We start with an antibody Fv modelled against the beta strands and neighbouring loops of a tetrapod galectin, which it meets mainly through CDR-H2 and CDR-L3. All the structures and effects we discuss are computed predictions, untested at the bench.

The galectin sequence: MSKFEVRDLDIHKGQTMKIKGQIAGHAQGFSINLGKSSSDLGLHFNPRLNDSVIVCNSKKGDSWGSEERHNHMSFHKGSDIKFSVQLHGDKFEVKLPDGHEISFPNRHGYDKITYMSVEGDFKVTSFKYD

The starting Fv: VH: QVQLQESGPGLVKPSETLSLTCTVSGFSISKSYWHWVRQAPGKGLEWLGVILERGAKIYNTPFTSRLTISVDTSKNQFSLKLSSVTAADTAVYYCAREEEGALAHWGQGTLVTVSS VL: EIVLTQSPDFQSVTPKEKVTITCRASQSVSSKLHWYQQKPDQSPKLLIKHASERASGIPSRFSGSGSGTDFTLTINSLEAEDAATYYCQQSFDLLLTFGQGTKLEIK

The two are predicted to dock like this:
């Protein structure tokens, strides 16, 4: 199982994280997780390619919150993609590869993101924030 | 000219923490990516992790629970701590500076032996 | 994890001959493939970066080629000082990996 982890991130409100990567040709889906730790996530962002749906959730103390689902999909199997995530005070905003934006509430009130992980059939090739 | 030099104890007891420092001269540590790589005797090169310009850390998967990389910008140094060591952690440890994906500058390496 | 497989593991070579070492990646790494020379009891030394670009101070008898999954390091007119172990390394993935190494010996 491939898991990519970044620790001691310092992403504050108003900043944008830009991710580039490659989706495997056989990919069924992947997730980007942002928060404080693997147990405490402000955003679990989960494109499910076979279902053409993006599922978003939060996690606290290893307990998942309520899912939000979005039907707009611009992630494609076998492609090189770029997308970005911006933390606002009240929400996360994800800009999809085609420019469409998805919002998810900042349920835990995080003012800083210190942890990221990527799971599934997605290889991170570049990662920046400013 | 960029120079890197590893320092630290050459002998560490099993179950204790291996601690090394890389001192950087000729370049600001805050302006590059800095790596740790090790090589067990007679074996190949094994990448351990990297610290990015703004302090984020990425560790090789087998080491995520035991490895800590840190930086001290005032001393132009970065450090490695590897906890709960065994004989399998005996290796020459190198620090290195990245240039666009390539490890262009290497320290001289320091042998760390894990033995009672 | 991107696995890099080098061939051969060992090669005994005669001075002044051409030597070819290959590195095959388990998936495309574009041109983000680098080569190192390591002599006994020394640190690795960068030879070739980005598949084909010689690092500063590297003799012209060393050259690199390839892209995607198949890469080659070539030593034209081998010299005795070229006896060493050679490694490839990819940086396409932020989790870096090295090949297992190719040891060259002089006969």

Numbering runs sequentially along each chain rather than by an antibody scheme. Antibody residues are marked VH or VL; the others belong to the galectin.

In CDR-H2, VH Arg54 rests on Tyr129, and VH Ile58 covers Phe4 and Val6. VH Lys57 pairs its backbone with that of Arg7 and forms a salt bridge with Asp8, while the backbone of framework residue VH Thr64 also hydrogen-bonds to Arg7. In CDR-L3, VL Phe92 meets Thr125, VL Asp93 forms a salt bridge with Lys123, and VL Leu94 and VL Leu95 lie against Phe4.

Our first variant changes VL Leu94 to Met, where the leucine touches Phe4 and Thr125. Predicted affinity increases. Methionine keeps both contacts, extends along Val124, Ser126 and Phe127, and makes a backbone-to-backbone hydrogen bond with Val124. Its flexible, unbranched side chain probably lets the loop settle closer to this strand. This becomes the best design so far.

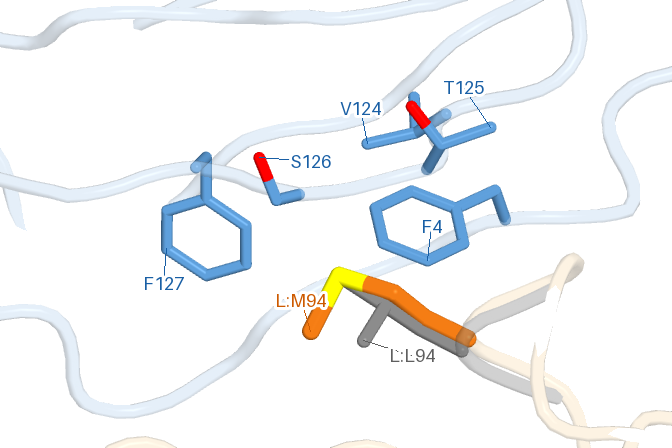
VL Leu94 to Met, with the old side chain gray, the new one orange, and target residues Phe4 and Val124 through Phe127 blue. Only one of the repeated predictions is pictured each time, with dashes for its possible hydrogen bonds; the discussion ignores those that don't recur across predictions.

Next we combine VH Lys57 to Met, VH Ile58 to Met and VL Met94 to Asp. The original residues hold Arg7 and Asp8, Phe4 and Val6, and the strand we just saw, respectively. Predicted affinity is far lower, and we keep the previous design. The variant cannot be placed reliably, so its contacts are unknown. Losing a salt bridge and putting a charge against aromatic rings could both hurt, but we cannot separate the mutations.

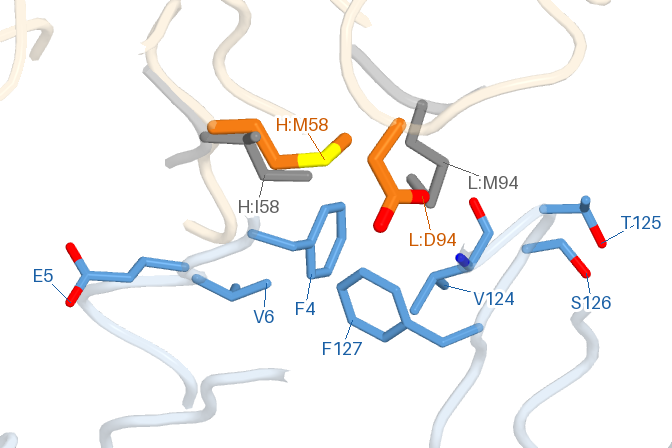
VL Met94 to Asp and VH Ile58 to Met, overlaid on the earlier pose near target Phe4, Val6 and Phe127.

In CDR-L1 we try VL Val29 to Ile, at a position with no lasting contact with the galectin. The modelled interaction is essentially unchanged, and valine stays. Isoleucine does not engage the target either, which probably explains why its extra carbon matters so little.

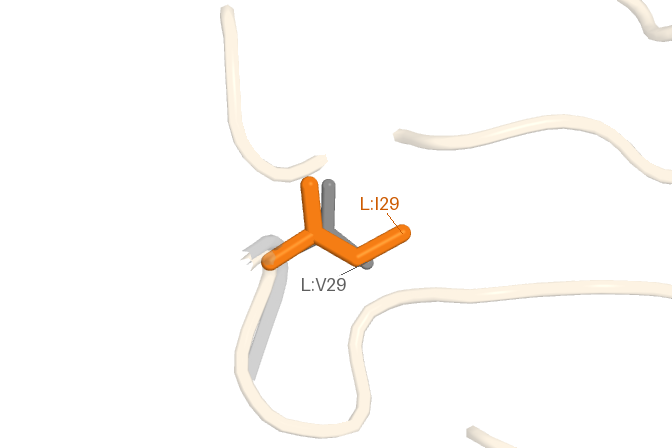
VL Val29 to Ile, with no target residue near enough to draw.

Now consider VH Ile58 to Leu, VL Phe92 to Val and VL Asp93 to Lys. The isoleucine covers Phe4 and Val6, the phenylalanine now touches Gln22, Lys123 and Thr125, and the aspartate pairs with Lys123. The modelled interaction gets much weaker, so none is kept. No dependable binding arrangement emerges. A lysine facing Lys123 could turn attraction into repulsion, though altered packing at the other two positions may also contribute.

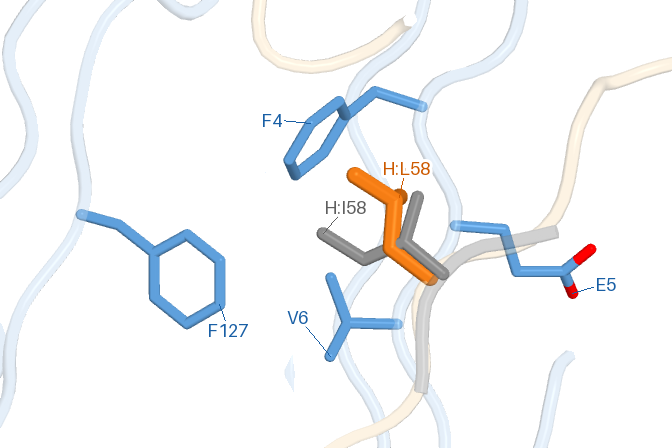
VH Ile58 to Leu beside target Phe4, Glu5, Val6 and Phe127.

What about VH Lys57 to Arg, where lysine bonds to the Arg7 backbone and pairs with Asp8? Predicted affinity decreases sharply, and lysine stays. Yet arginine makes the same backbone bond, packing and salt bridge. The contacts do not explain this loss, but we learn that preserving charge does not guarantee an equivalent residue.

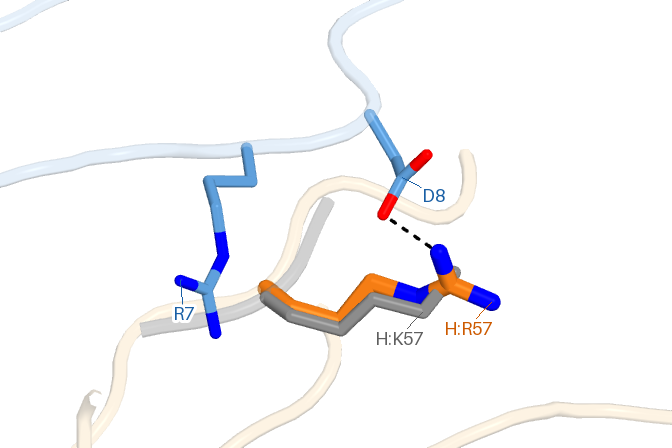
VH Lys57 to Arg with target Arg7 and Asp8.

Another variant brings together VH Ile58 to Val, VH Glu100 to Asp in CDR-H3, and VL Ser30 to Arg in CDR-L1. Of the old residues, only the isoleucine consistently touches the target, at Phe4 and Val6. Predicted affinity is about the same, and the set is not carried forward. Valine retains both contacts, aspartate stays uninvolved, and arginine gains a salt bridge with Asp80. Each mutation may be neutral, or gains and losses may cancel.

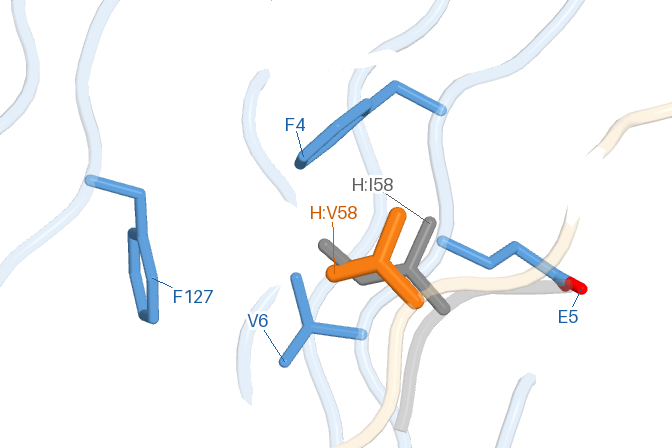
VH Ile58 to Val near target Phe4, Val6 and Phe127.

We then take VH Ala56 to Val, VH Ile58 to Tyr and VL Met94 to Gln. The alanine sits against Leu9, the isoleucine against Phe4 and Val6, and the methionine against Phe4 and Val124 through Phe127. This combination is expected to reduce affinity greatly, and we leave it behind. Its position on the galectin is uncertain. Extra bulk in CDR-H2 and a polar amide on a hydrophobic patch are both plausible causes.

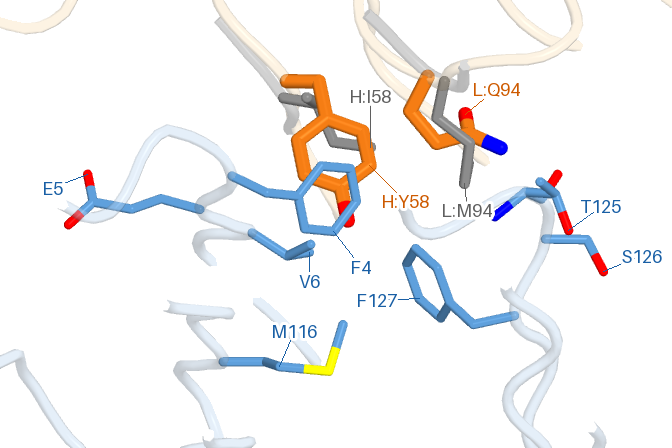
VL Met94 to Gln and VH Ile58 to Tyr, superimposed on the earlier pose by target Phe4, Val6, Met116 and Phe127.

Further along CDR-H2 we change VH Tyr59 to Glu, where the tyrosine only grazes Arg7. Predicted affinity holds roughly level, so tyrosine remains. Glutamate does form a salt bridge with Arg7, but the attraction may only repay the cost of drawing both charges away from water.

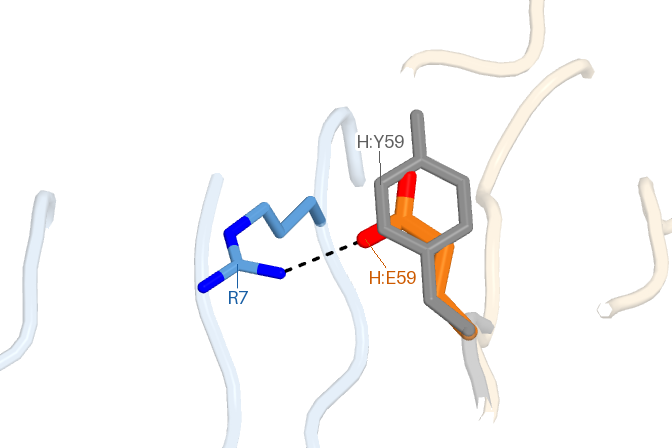
VH Tyr59 to Glu next to target Arg7.

Back in CDR-L1, we try VL Ser30 to Tyr, replacing a serine that has no stable partner on the target. The modelled interaction gets stronger, giving us a new best design so far. Tyrosine hydrogen-bonds to Asp80, apparently spanning a gap that serine cannot. The gain comes even though VH Leu52 loses contact with Phe127, and VH Ala56 with Leu9.

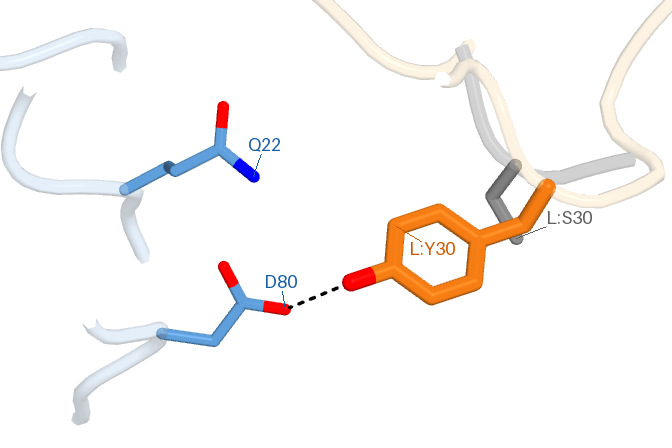
VL Ser30 to Tyr with target Gln22 and Asp80.

On that background come VH Tyr33 to Asn, VH Arg54 to Lys and VL Val29 to Ile. The tyrosine, in CDR-H1, just brushes Phe127; the arginine lies against Tyr129 and Asp130, forming a salt bridge with the latter; the valine has no steady partner. Predicted affinity is higher, and all three join the best design so far.

Lysine gives up Asp130 but stays on Tyr129 and hydrogen-bonds to its backbone, while the other two new residues make no lasting target contact. Nearby, VH Leu52 regains Phe127, VH Ala56 regains Leu9, and VH Ile58 now reaches Phe127. Perhaps the smaller VH side chains let CDR-H2 seat more closely. The VL mutation is neutral alone in an earlier background, but we cannot assign this gain to any single change.

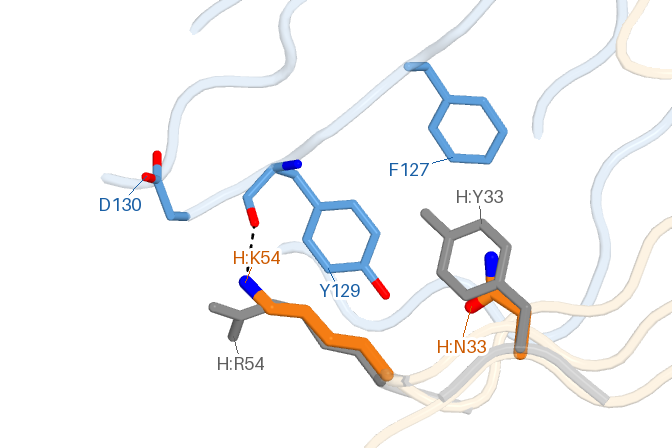
VH Arg54 to Lys and VH Tyr33 to Asn near target Phe127, Tyr129 and Asp130.

Now we change VL Phe92 to Tyr, where the ring lies on Gln22 and Thr125. There is no appreciable change in predicted affinity, and phenylalanine stays. Tyrosine preserves the packing and adds hydrogen bonds to Gln22 and Asp80. These may merely replace bonds to water, and Asp80 already has a partner in VL Tyr30.

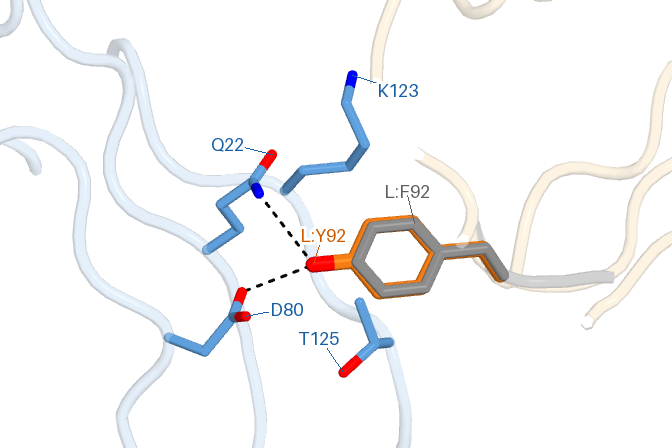
VL Phe92 to Tyr among target Gln22, Asp80, Lys123 and Thr125.

Next is VL Met94 to Trp, where methionine touches Phe4 and Val124 through Phe127 and holds the backbone bond to Val124. Predicted affinity is much lower, so we retain methionine. Tryptophan still reaches Phe4, Val124 and Phe127, but loses Thr125, Ser126 and the hydrogen bond. Its large, rigid ring probably props the loop away from the strand.

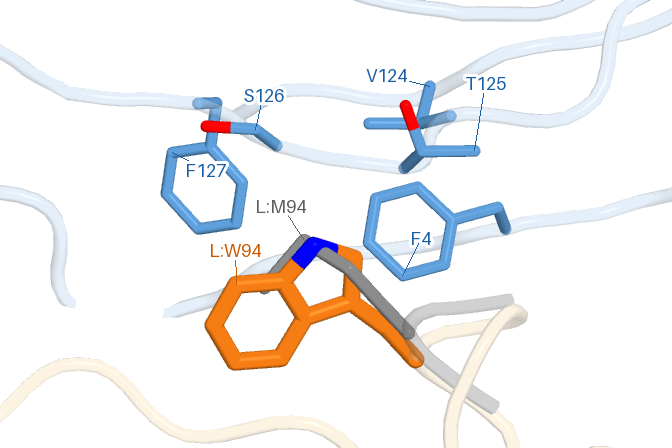
VL Met94 to Trp against target Phe4 and Val124 through Phe127.

We also examine VH Ile58 to Tyr by itself, with isoleucine now contacting Phe4, Val6 and Phe127. The modelled interaction gets weaker, and isoleucine stays. Tyrosine keeps Phe4 and Val6 but loses Phe127, while VH Lys57 picks up packing against Arg7. This patch seems to suit a compact aliphatic side chain, consistent with valine being tolerated earlier.

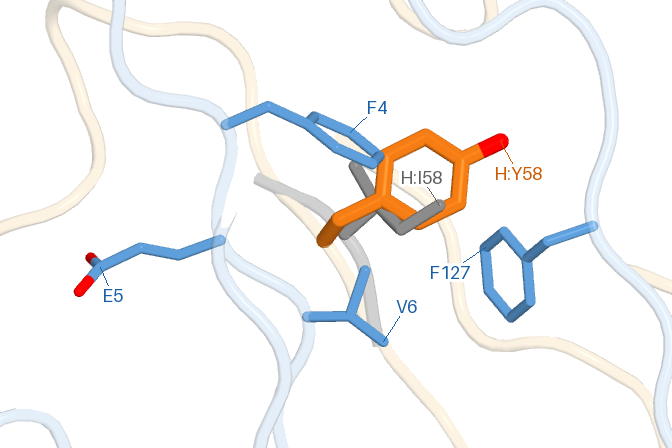
VH Ile58 to Tyr beside target Phe4, Val6 and Phe127.

What happens with VL Met94 to Leu, putting the starting residue back where methionine spans Phe4 and Val124 through Phe127? Predicted affinity decreases, and we keep methionine. This time leucine touches all the same residues, but the backbone bond to Val124 is missing. That bond is also absent with tryptophan and with the starting leucine, suggesting that methionine's advantage lies partly in letting the backbones pair.

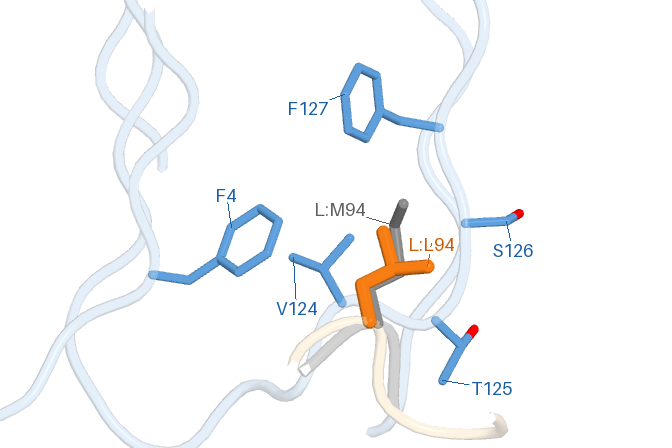
VL Met94 to Leu with target Phe4 and Val124 through Phe127.

We turn to VH Ala56 to His, where alanine's methyl group sits by Leu9. The mutation is expected to reduce affinity severely, and alanine stays. There is no trustworthy model of this complex from which to read contacts. Histidine may be too large for the space, which would also fit the poor showing of the combination carrying valine here.

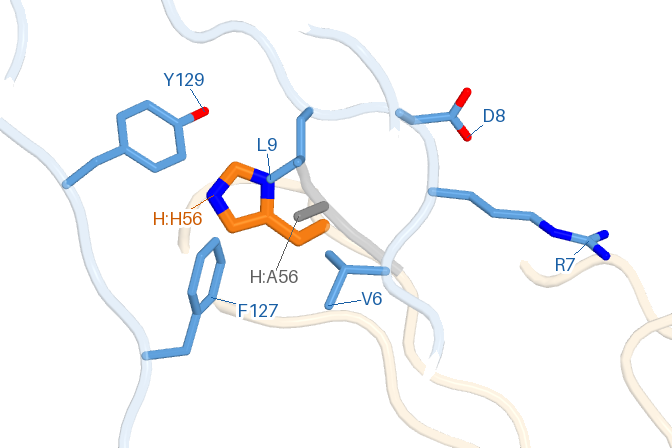
VH Ala56 to His near target Val6 through Leu9, Phe127 and Tyr129.

The best design overall therefore carries VH Tyr33 to Asn, VH Arg54 to Lys, VL Val29 to Ile, VL Ser30 to Tyr and VL Leu94 to Met. Its predicted affinity is far higher than that of the starting Fv, and its interface is modelled with confidence.

Its sequence: VH: QVQLQESGPGLVKPSETLSLTCTVSGFSISKSNWHWVRQAPGKGLEWLGVILEKGAKIYNTPFTSRLTISVDTSKNQFSLKLSSVTAADTAVYYCAREEEGALAHWGQGTLVTVSS VL: EIVLTQSPDFQSVTPKEKVTITCRASQSIYSKLHWYQQKPDQSPKLLIKHASERASGIPSRFSGSGSGTDFTLTINSLEAEDAATYYCQQSFDMLLTFGQGTKLEIK

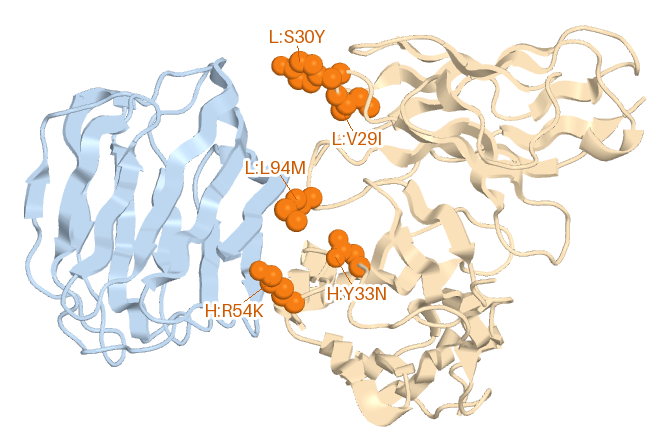
The whole final complex, with the galectin pale blue, the Fv pale orange, and side chains that differ from the start as orange spheres.

So what does this galectin want from a binder? The predictions favor close hydrophobic packing around Phe4, Val6 and Phe127, supplied by a compact, branched VH Ile58 and a flexible VL Met94 whose backbone pairs with Val124. They favor a small VH Ala56 against Leu9, and VH Lys57 along Arg7 and Asp8. Around this core, they favor VL Tyr30 reaching Asp80 and, as part of a combination, VH Lys54 bonding to the Tyr129 backbone.

They argue against bulky rings in place of VH Ala56, VH Ile58 or VL Met94, and against arginine for VH Lys57. Polar replacements for VL Met94 and charge reversal at VL Asp93 also look unfavorable, though we see them only in combinations. Extra salt bridges or hydrogen bonds at the rim often leave predicted affinity unchanged, so the fit of the core and its backbone pairing are what to preserve first.